The target is human putative 2-oxo-4-hydroxy-4-carboxy-5-ureidoimidazoline decarboxylase.

Target sequence: MDIEKVNSMDLGEFVDVFGNATERCPLIAAAVWSQRPFSDLEDLEKHFFAFIDALAQSGQEGILRCHPDLAGSELQRGTLTAESQREQSGAGLRSLGADERLRLAELNAQYRARFGFPFVLAARFSDRTAVPRELARRLLCPSAQELRTALGEVKKIGSLRLADLLRADPAKL

Starting minibinder sequence: MTLEELKQKIKERVKAFVNEQMTIIIALYKKKGHSGDISELKKIERKYLKKRAKRQIELGVEEYLN

Folding the sequences together gives this model.
């Protein structure tokens, strides 16, 4: 769809289409809708980013808490959101061996215990060995730095999802 | 901490998160003159708050029991 169609949406339609651009945070789409019209995809993205940046730290942590574990039980049960299911499956995380899943479960638990939110990584990595490596590395980062890094990953995920939505064409579907 | 205390803390944390978002969103809506849209925003808020609290309690209870 093009930006002119985005700008013509009412609140309900906009939230239905863009509500999961930030994982399980549909109110962010409601906020962004209020800033219409948008000039292009980059302008639309900037408004999503600006809302995230306007929240206090507790709100930013709340966004992170909306995200699922990587390679967790929701992926295996198929109960993720459609976007998360495609992204984690596309990164090879559904096909991990038992030892790999156990290590990731342990690392995810350590990460949540230290930072109070799940580990978030944009599914741009095609190499499934990168996930435990990045998780172990980020476990060692100072908390303020890790919050910024995690929110950066939320923004990367959002950018990819927004690009997919704007490039989506009913004739191509 | 008891299981009921955990559930209550999670509810309060989710409510605070949603309230913070709503405060910013309402200010944006007022600045743009979207008075009618606030009614629809409140409907979305109520649905989201209930769904998120339920989900976070489920996750917290799983961690508490394990």
């Amino acid at each position: 769809m093009d930006i002119e169609k985005v700008n013509s949406m009412d609140l309900g339609e906009f939230v239905d289409v863009f509500g999961n651009a930030t994982e399980r945070c549909p109110l962010i789409a409601a906020a962004v809708w209020s800033q219409r019209p948008f000039s292009d995809l980059e302008d639309l993205e900037k408004h999503f980013f600006a809302f995230i940046d306007a929240l206090a730290q507790s709100g930013q942590e709340g966004i992170l808490r909306c995200h699922p574990d990587l390679a967790g039980s929701e992926l295996q049960r198929g109960t993720l959101t459609a976007e998360s299911q495609r992204e984690q499956s596309g990164a090879g995380l559904r096909s991990l061996g038992a030892d790999e899943r156990l290590r990731l479960a342990e690392l995810n638990a350590q990460y949540r215990a230290r930072f109070g939110f799940p580990f978030v990584l944009a599914a741009r990595f095609s190499d499934r060995t990168a996930v435990p490596r990045e998780l172990a590395r980020r476990l060692l980062c100072p908390s303020a730095q890790e919050l910024r890094t995690a929110l950066g990953e939320v923004k990367k995920i959002g950018s990819l999802r927004l690009a997919d939505l704007l490039r989506a064409d009913p004739a191509k579907l | 901490m008891t299981l009921e205390e955990l559930k209550q803390k999670i509810k309060e944390r989710v409510k605070a998160f949603v309230n913070e978002q709503m405060t910013i969103i309402i200010a944006l809506y007022k600045k743009k003159g979207h008075s009618g849209d606030i009614s629809e925003l409140k409907k979305i808020e109520r649905k989201y708050l209930k769904k998120r609290a339920k989900r976070q309690i489920e996750l917290g209870v799983e961690e508490y029991l394990n």

All structures and binding outcomes here are computed predictions, and none has been checked by experiment.

Predicted binding verdict, E20->D and K32->L in the binder: greatly worsened. In the starting design, E20 on helix 1 hydrogen-bonds to target S58 and the backbone of A56 and G59, while K32 rests against target S34 and Q35. The variant has no reliable placement. The shorter aspartate may fall short of those partners, but the leucine could also be responsible. The starting design remains the incumbent.

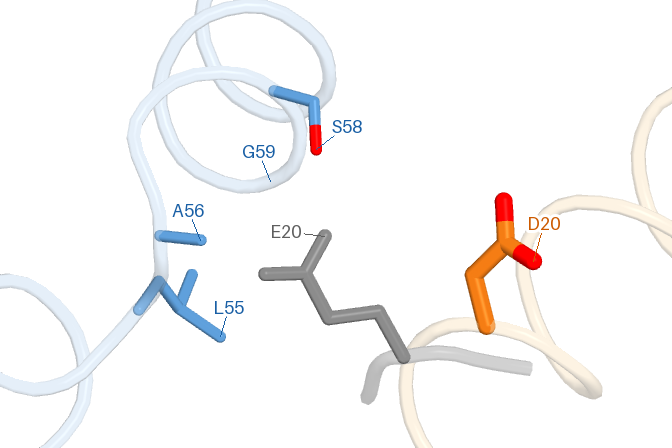
E20->D beside target L55, A56, S58 and G59, with the old side chain gray, the new one orange and target residues blue. Here and below, any dashes link polar atoms that lie close in one sampled model; the text goes by what most predictions agree on, which may be fewer bonds.

The thing to know about R13->W, I24->N and H34->W is that together they sharply weaken the predicted interaction. In the incumbent, R13 lies against target R65, I24 covers target F51, A54 and L55, and H34 hydrogen-bonds to target S34 and R36. No dependable complex emerges. A polar residue on a hydrophobic patch and two bulky new rings are all plausible causes.

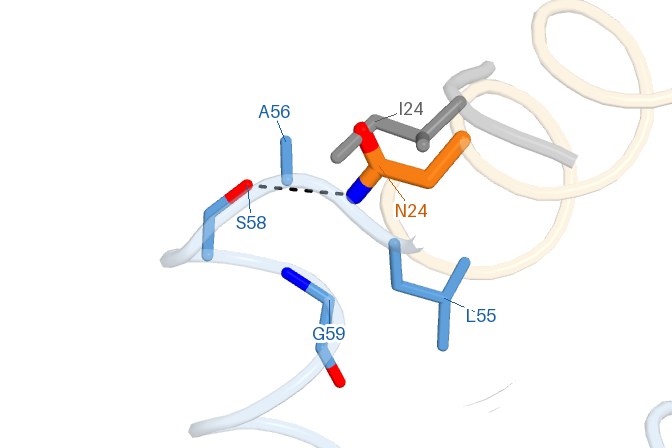
I24->N with target L55, A56, S58 and G59, the old binder overlaid on the new pose.

Q21->L, I24->P and D37->A greatly weaken predicted binding. Binder Q21 and I24 normally meet target F51, and D37 meets target W33, but the variant's position is too uncertain to assign contacts. Proline lacks the backbone NH that helical hydrogen bonding needs, so it is the natural suspect within helix 1, though it is not tested alone.

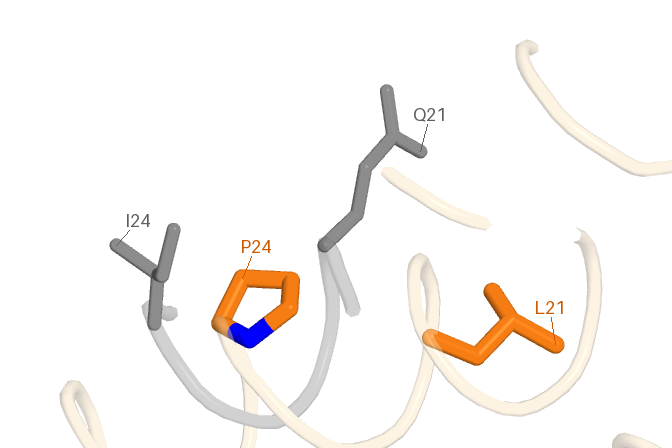
I24->P and Q21->L, with the old binder overlaid on the new pose.

Predicted binding verdict, I25->V and Y29->N in the binder: improved. On helix 1, V25 keeps target A31 but gives up L27 and F51. Y29 lies against target L11, W33 and S34 and bonds to the backbone of A30, whereas N29 only grazes S34. Elsewhere, binder F17 gains target C66 and binder E40 gains target L11. The thinner contacts at the mutated sites do not explain the gain. This variant becomes the incumbent.

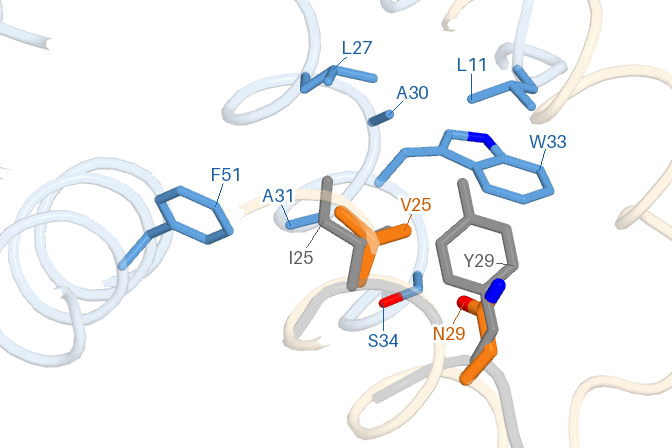
I25->V and Y29->N among target L11, L27, A30, A31, W33, S34 and F51.

The thing to know about N29->F is that it strengthens the modelled interaction with the target. Where asparagine just brushes target S34, phenylalanine settles against L11, A30, W33 and S34. Binder V25 also picks up target F51. A broad nonpolar ring probably covers this largely hydrophobic patch better than a small amide can. F29 is carried forward alongside V25.

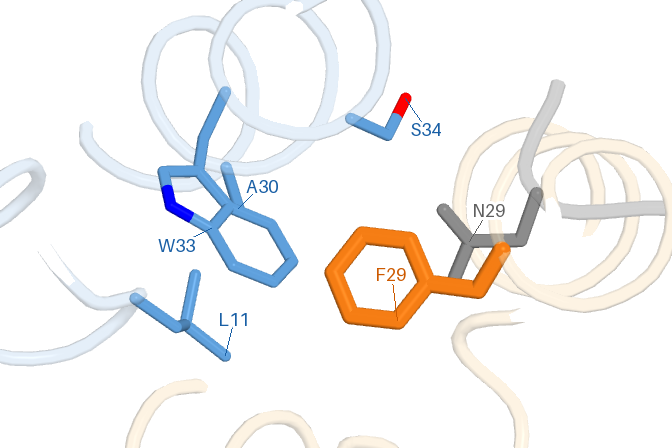
N29->F beside target L11, A30, W33 and S34.

V25->I severely weakens predicted binding. Valine sits against target A30, A31 and F51, and with isoleucine the binder cannot be placed with confidence. Isoleucine is only one carbon larger and occupies this site in the starting design, so the contacts offer no clear explanation. The incumbent keeps valine.

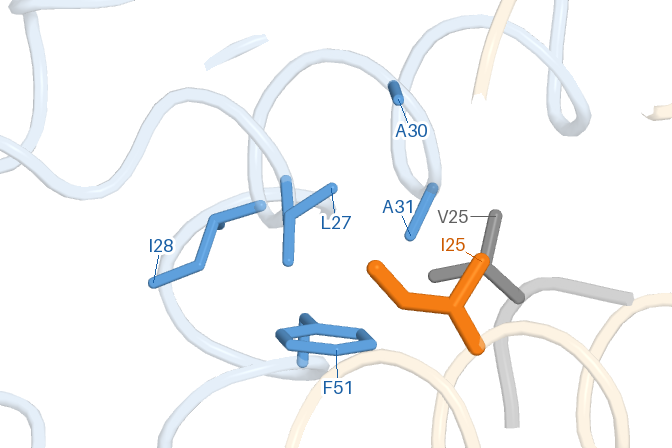
V25->I beside target L27, I28, A30, A31 and F51.

Predicted binding verdict, E63->Q in the binder: steady. Near the end of helix 2, E63 forms a salt bridge with target R112, and glutamine still touches that arginine without the charge pairing. The bridge seems to add little, as is common for exposed ones. The incumbent stays.

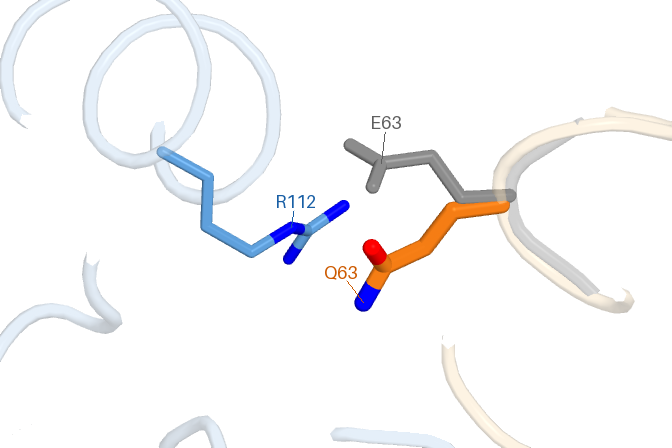
E63->Q beside target R112.

The thing to know about R13->T, R52->F and Q56->E is that they leave the predicted interaction much as it is. T13 loses touch with target R65, F52 keeps target C66 but drops a hydrogen bond to the G62 backbone, and E56 no longer bonds to the backbone of target R65. Removing two positive charges near that arginine may offset these losses. None of the mutations is kept.

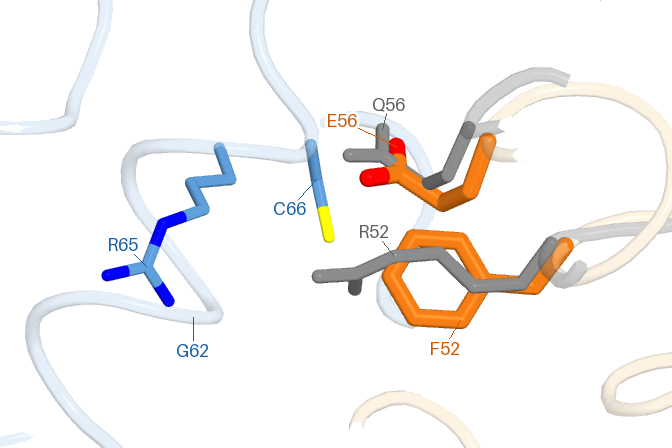
R52->F and Q56->E beside target G62, R65 and C66.

M22->F, Y48->M and Q56->W weaken predicted binding. F22 still meets target L27, and W56 retains the bond to the backbone of target R65. On helix 2, M48 lies along target C25, P26 and L27 but lacks tyrosine's hydrogen bond to the R24 backbone. Binder R13 also loses target R65. The missing bond or the added bulk could contribute, and the variant is set aside.

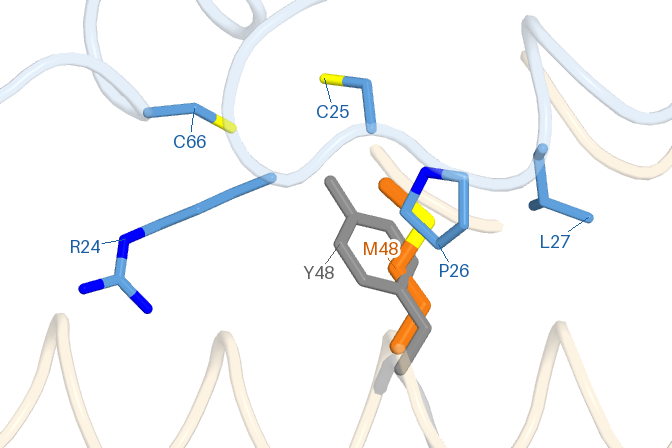
Y48->M beside target R24, C25, P26, L27 and C66.

Predicted binding verdict, K11->I, Y48->M and R55->E in the binder: steady. Position 11 has no lasting target contact either way, and M48 again loses the bond to target R24. Binder R55 pairs with target E74 while sitting near the positive R24; glutamate reverses this, pairing with R24 while sitting near the negative E74. One attraction and one repulsion may simply be traded for another. Methionine is tolerated in this combination, but the incumbent holds.

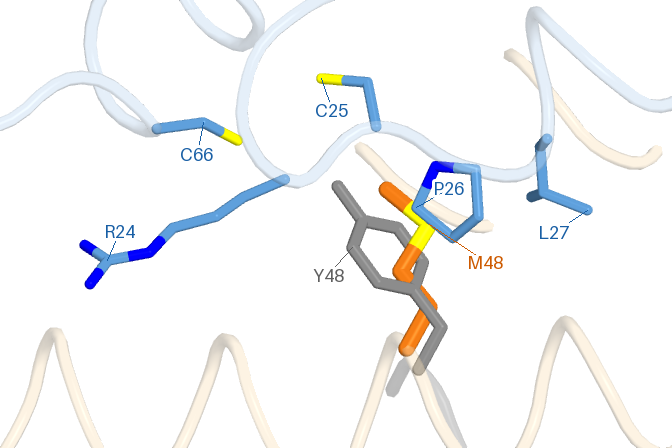
Y48->M with target R24, C25, P26, L27 and C66 around it.

The thing to know about F29->V is that it drastically weakens the computed interaction. The binder adopts a different pose, in which V29 meets target P26 and L27 instead of L11, A30, W33 and S34. The ring probably helps hold the binder in register, although size cannot be the whole story, since the small N29 supports the original arrangement. F29 is retained.

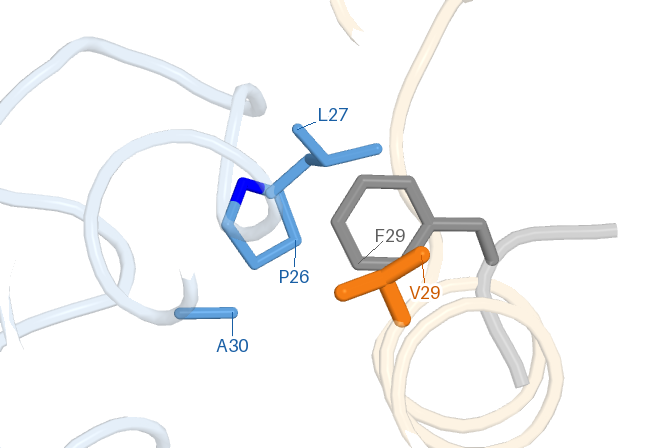
F29->V with target P26, L27 and A30, the old binder overlaid on the new pose.

Q21->I and I44->W leave predicted binding essentially unchanged. I21 keeps target L27 and F51 and adds L55, a reasonable match for a nonpolar side chain. On helix 2, I44 rests against target L11 and V15, whereas tryptophan only skims G12 and V15. A gain at one site may cancel a loss at the other, and neither mutation is adopted.

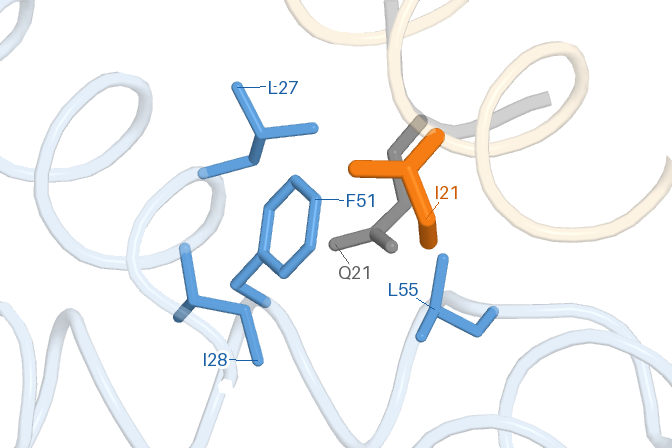
Q21->I beside target L27, I28, F51 and L55.

Predicted binding verdict, Q21->L, R55->I and L65->N in the binder: steady. Leucine at 21 also reaches target L55, and position 65 stays out of the interface. I55 still touches target R24 but gives up the salt bridge to E74 and the bond to the C66 backbone. Extra nonpolar contact and relief of the repulsion with target R24 may compensate. The incumbent is unchanged.

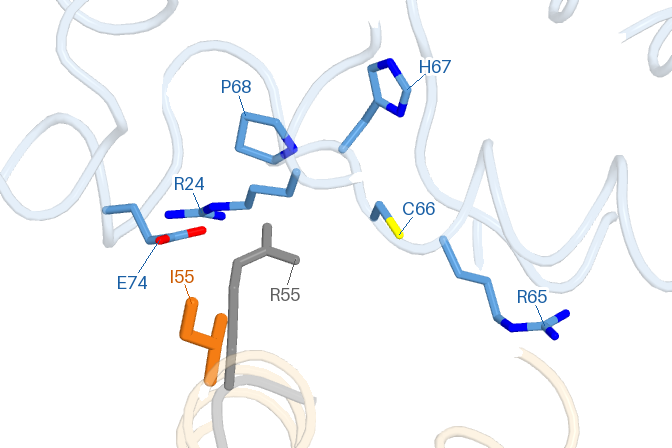
R55->I among target R24, R65, C66, H67, P68 and E74.

The thing to know about V25->W and Y48->K is that they greatly weaken the predicted interaction. The variant yields no trustworthy bound structure. Tryptophan may be too large for valine's place against target A30, A31 and F51, while lysine brings a positive charge to tyrosine's place beside target R24. Either could account for the result.

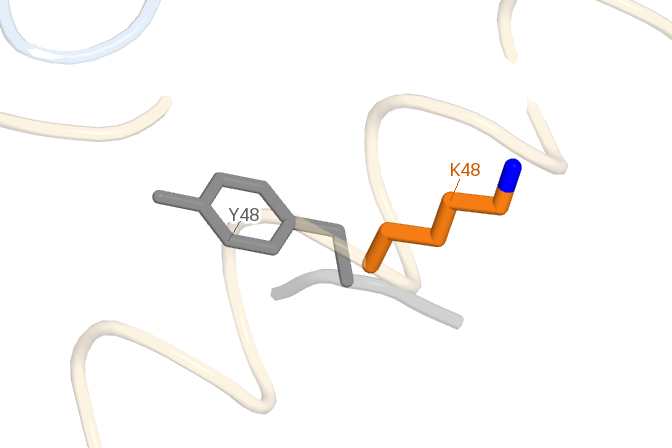
Y48->K, with the old binder overlaid on the new pose.

F17->W leaves modelled binding about the same. From helix 1, F17 lies over target G59, G62, I63 and C66. Tryptophan trades target C66 for C25 and adds a hydrogen bond to the G59 backbone, while binder Q21 and Y48 lose target L27 and R24, respectively. Glycines have no side chain, which presumably leaves room for either ring. The incumbent keeps F17.

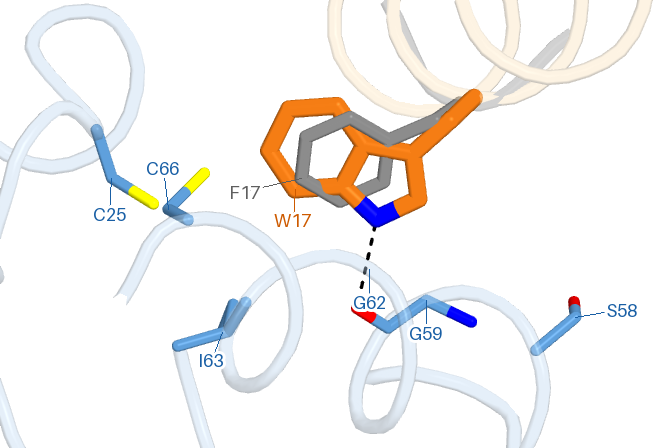
F17->W beside target C25, S58, G59, G62, I63 and C66.

Predicted binding verdict, Y48->F and R55->I in the binder: slightly worsened. F48 stays against target P26 and L27 but has no hydroxyl for the R24 backbone. I55 makes no lasting contact, forfeiting arginine's links to target C66 and E74. Earlier variants tolerate I55 or the loss of the tyrosine bond, so the small cost may come from shedding several polar contacts together. Both mutations are dropped.

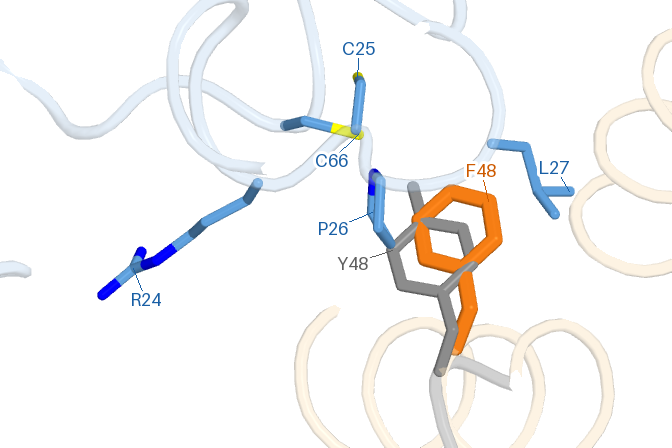
Y48->F beside target R24, C25, P26, L27 and C66.

The thing to know about Y48->I and E63->Y is that they severely weaken the computed interaction. They replace the binder's partners for target R24, P26 and L27 and for target R112, and the resulting placement is unreliable. Since E63->Q shows the salt bridge to be dispensable, suspicion falls on the short, branched isoleucine, though the new tyrosine cannot be cleared.

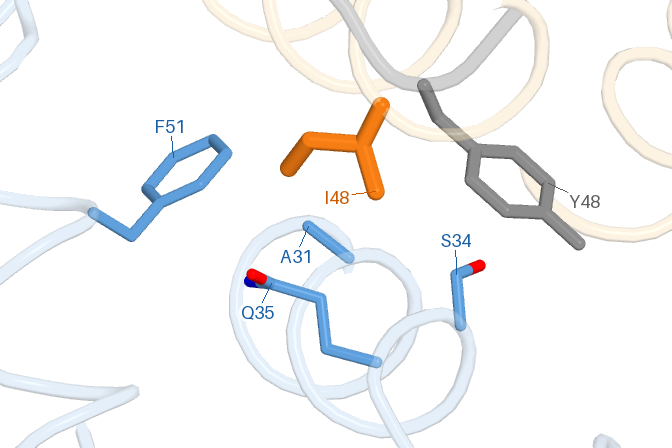
Y48->I with target A31, S34, Q35 and F51, the old binder overlaid on the new pose.

V25->I, R52->L and E58->K strengthen predicted binding. I25 keeps target A31 and F51 and reaches L27 in place of A30. L52 stays against target C66, losing the bond to the G62 backbone but also the repulsion with R65. K58 sits near target R77, an unpromising pairing of like charges where glutamate has no lasting contact. Charge relief at 52 may help, but no mutation can be credited separately, and the contacts do not explain why I25 fares so much better here than alone. All three enter the incumbent.

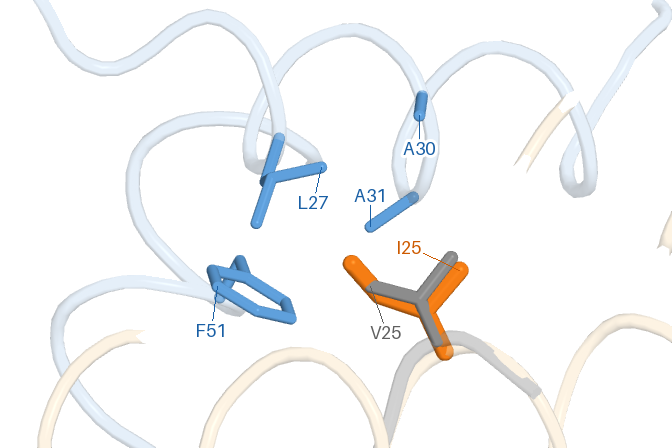
V25->I beside target L27, A30, A31 and F51.

This last variant is the best overall, with a confidently modelled interface and far better predicted binding than the start. Its net mutations are Y29->F, R52->L and E58->K.

Final sequence: MTLEELKQKIKERVKAFVNEQMTIIIALFKKKGHSGDISELKKIERKYLKKLAKRQIKLGVEEYLN

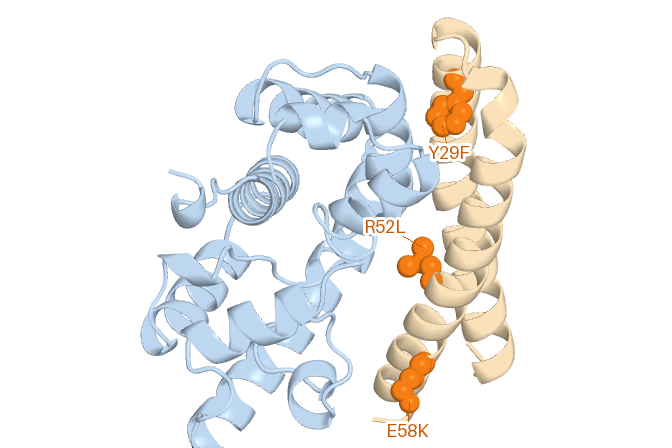
The whole final complex, with the target pale blue, the binder pale orange and side chains that differ from the start as orange spheres.

The predictions favor a largely nonpolar face on binder helix 1, with an aromatic ring toward each end of the contact. The clearest preference is for phenylalanine at 29, against target L11, W33 and S34. At 17, either phenylalanine or tryptophan suits the surface over target G59 and G62. Between them, binder positions 21, 24 and 25 surround target F51: 21 accepts glutamine or an aliphatic residue, 24 stays isoleucine, and 25 takes valine or isoleucine depending on the rest of the sequence. Binder E20 supplies a hydrogen bond to the nearby target backbone.

On helix 2, the favored design has tyrosine at 48, combining cover for target P26 and L27 with a bond to the R24 backbone, and leucine at 52 against target C66. The charges at binder positions 13, 55 and 63 appear negotiable. The predictions argue against valine at 29 and, less certainly because these mutations come in combinations, against aspartate at 20, proline or asparagine at 24, tryptophan at 25, and lysine or isoleucine at 48.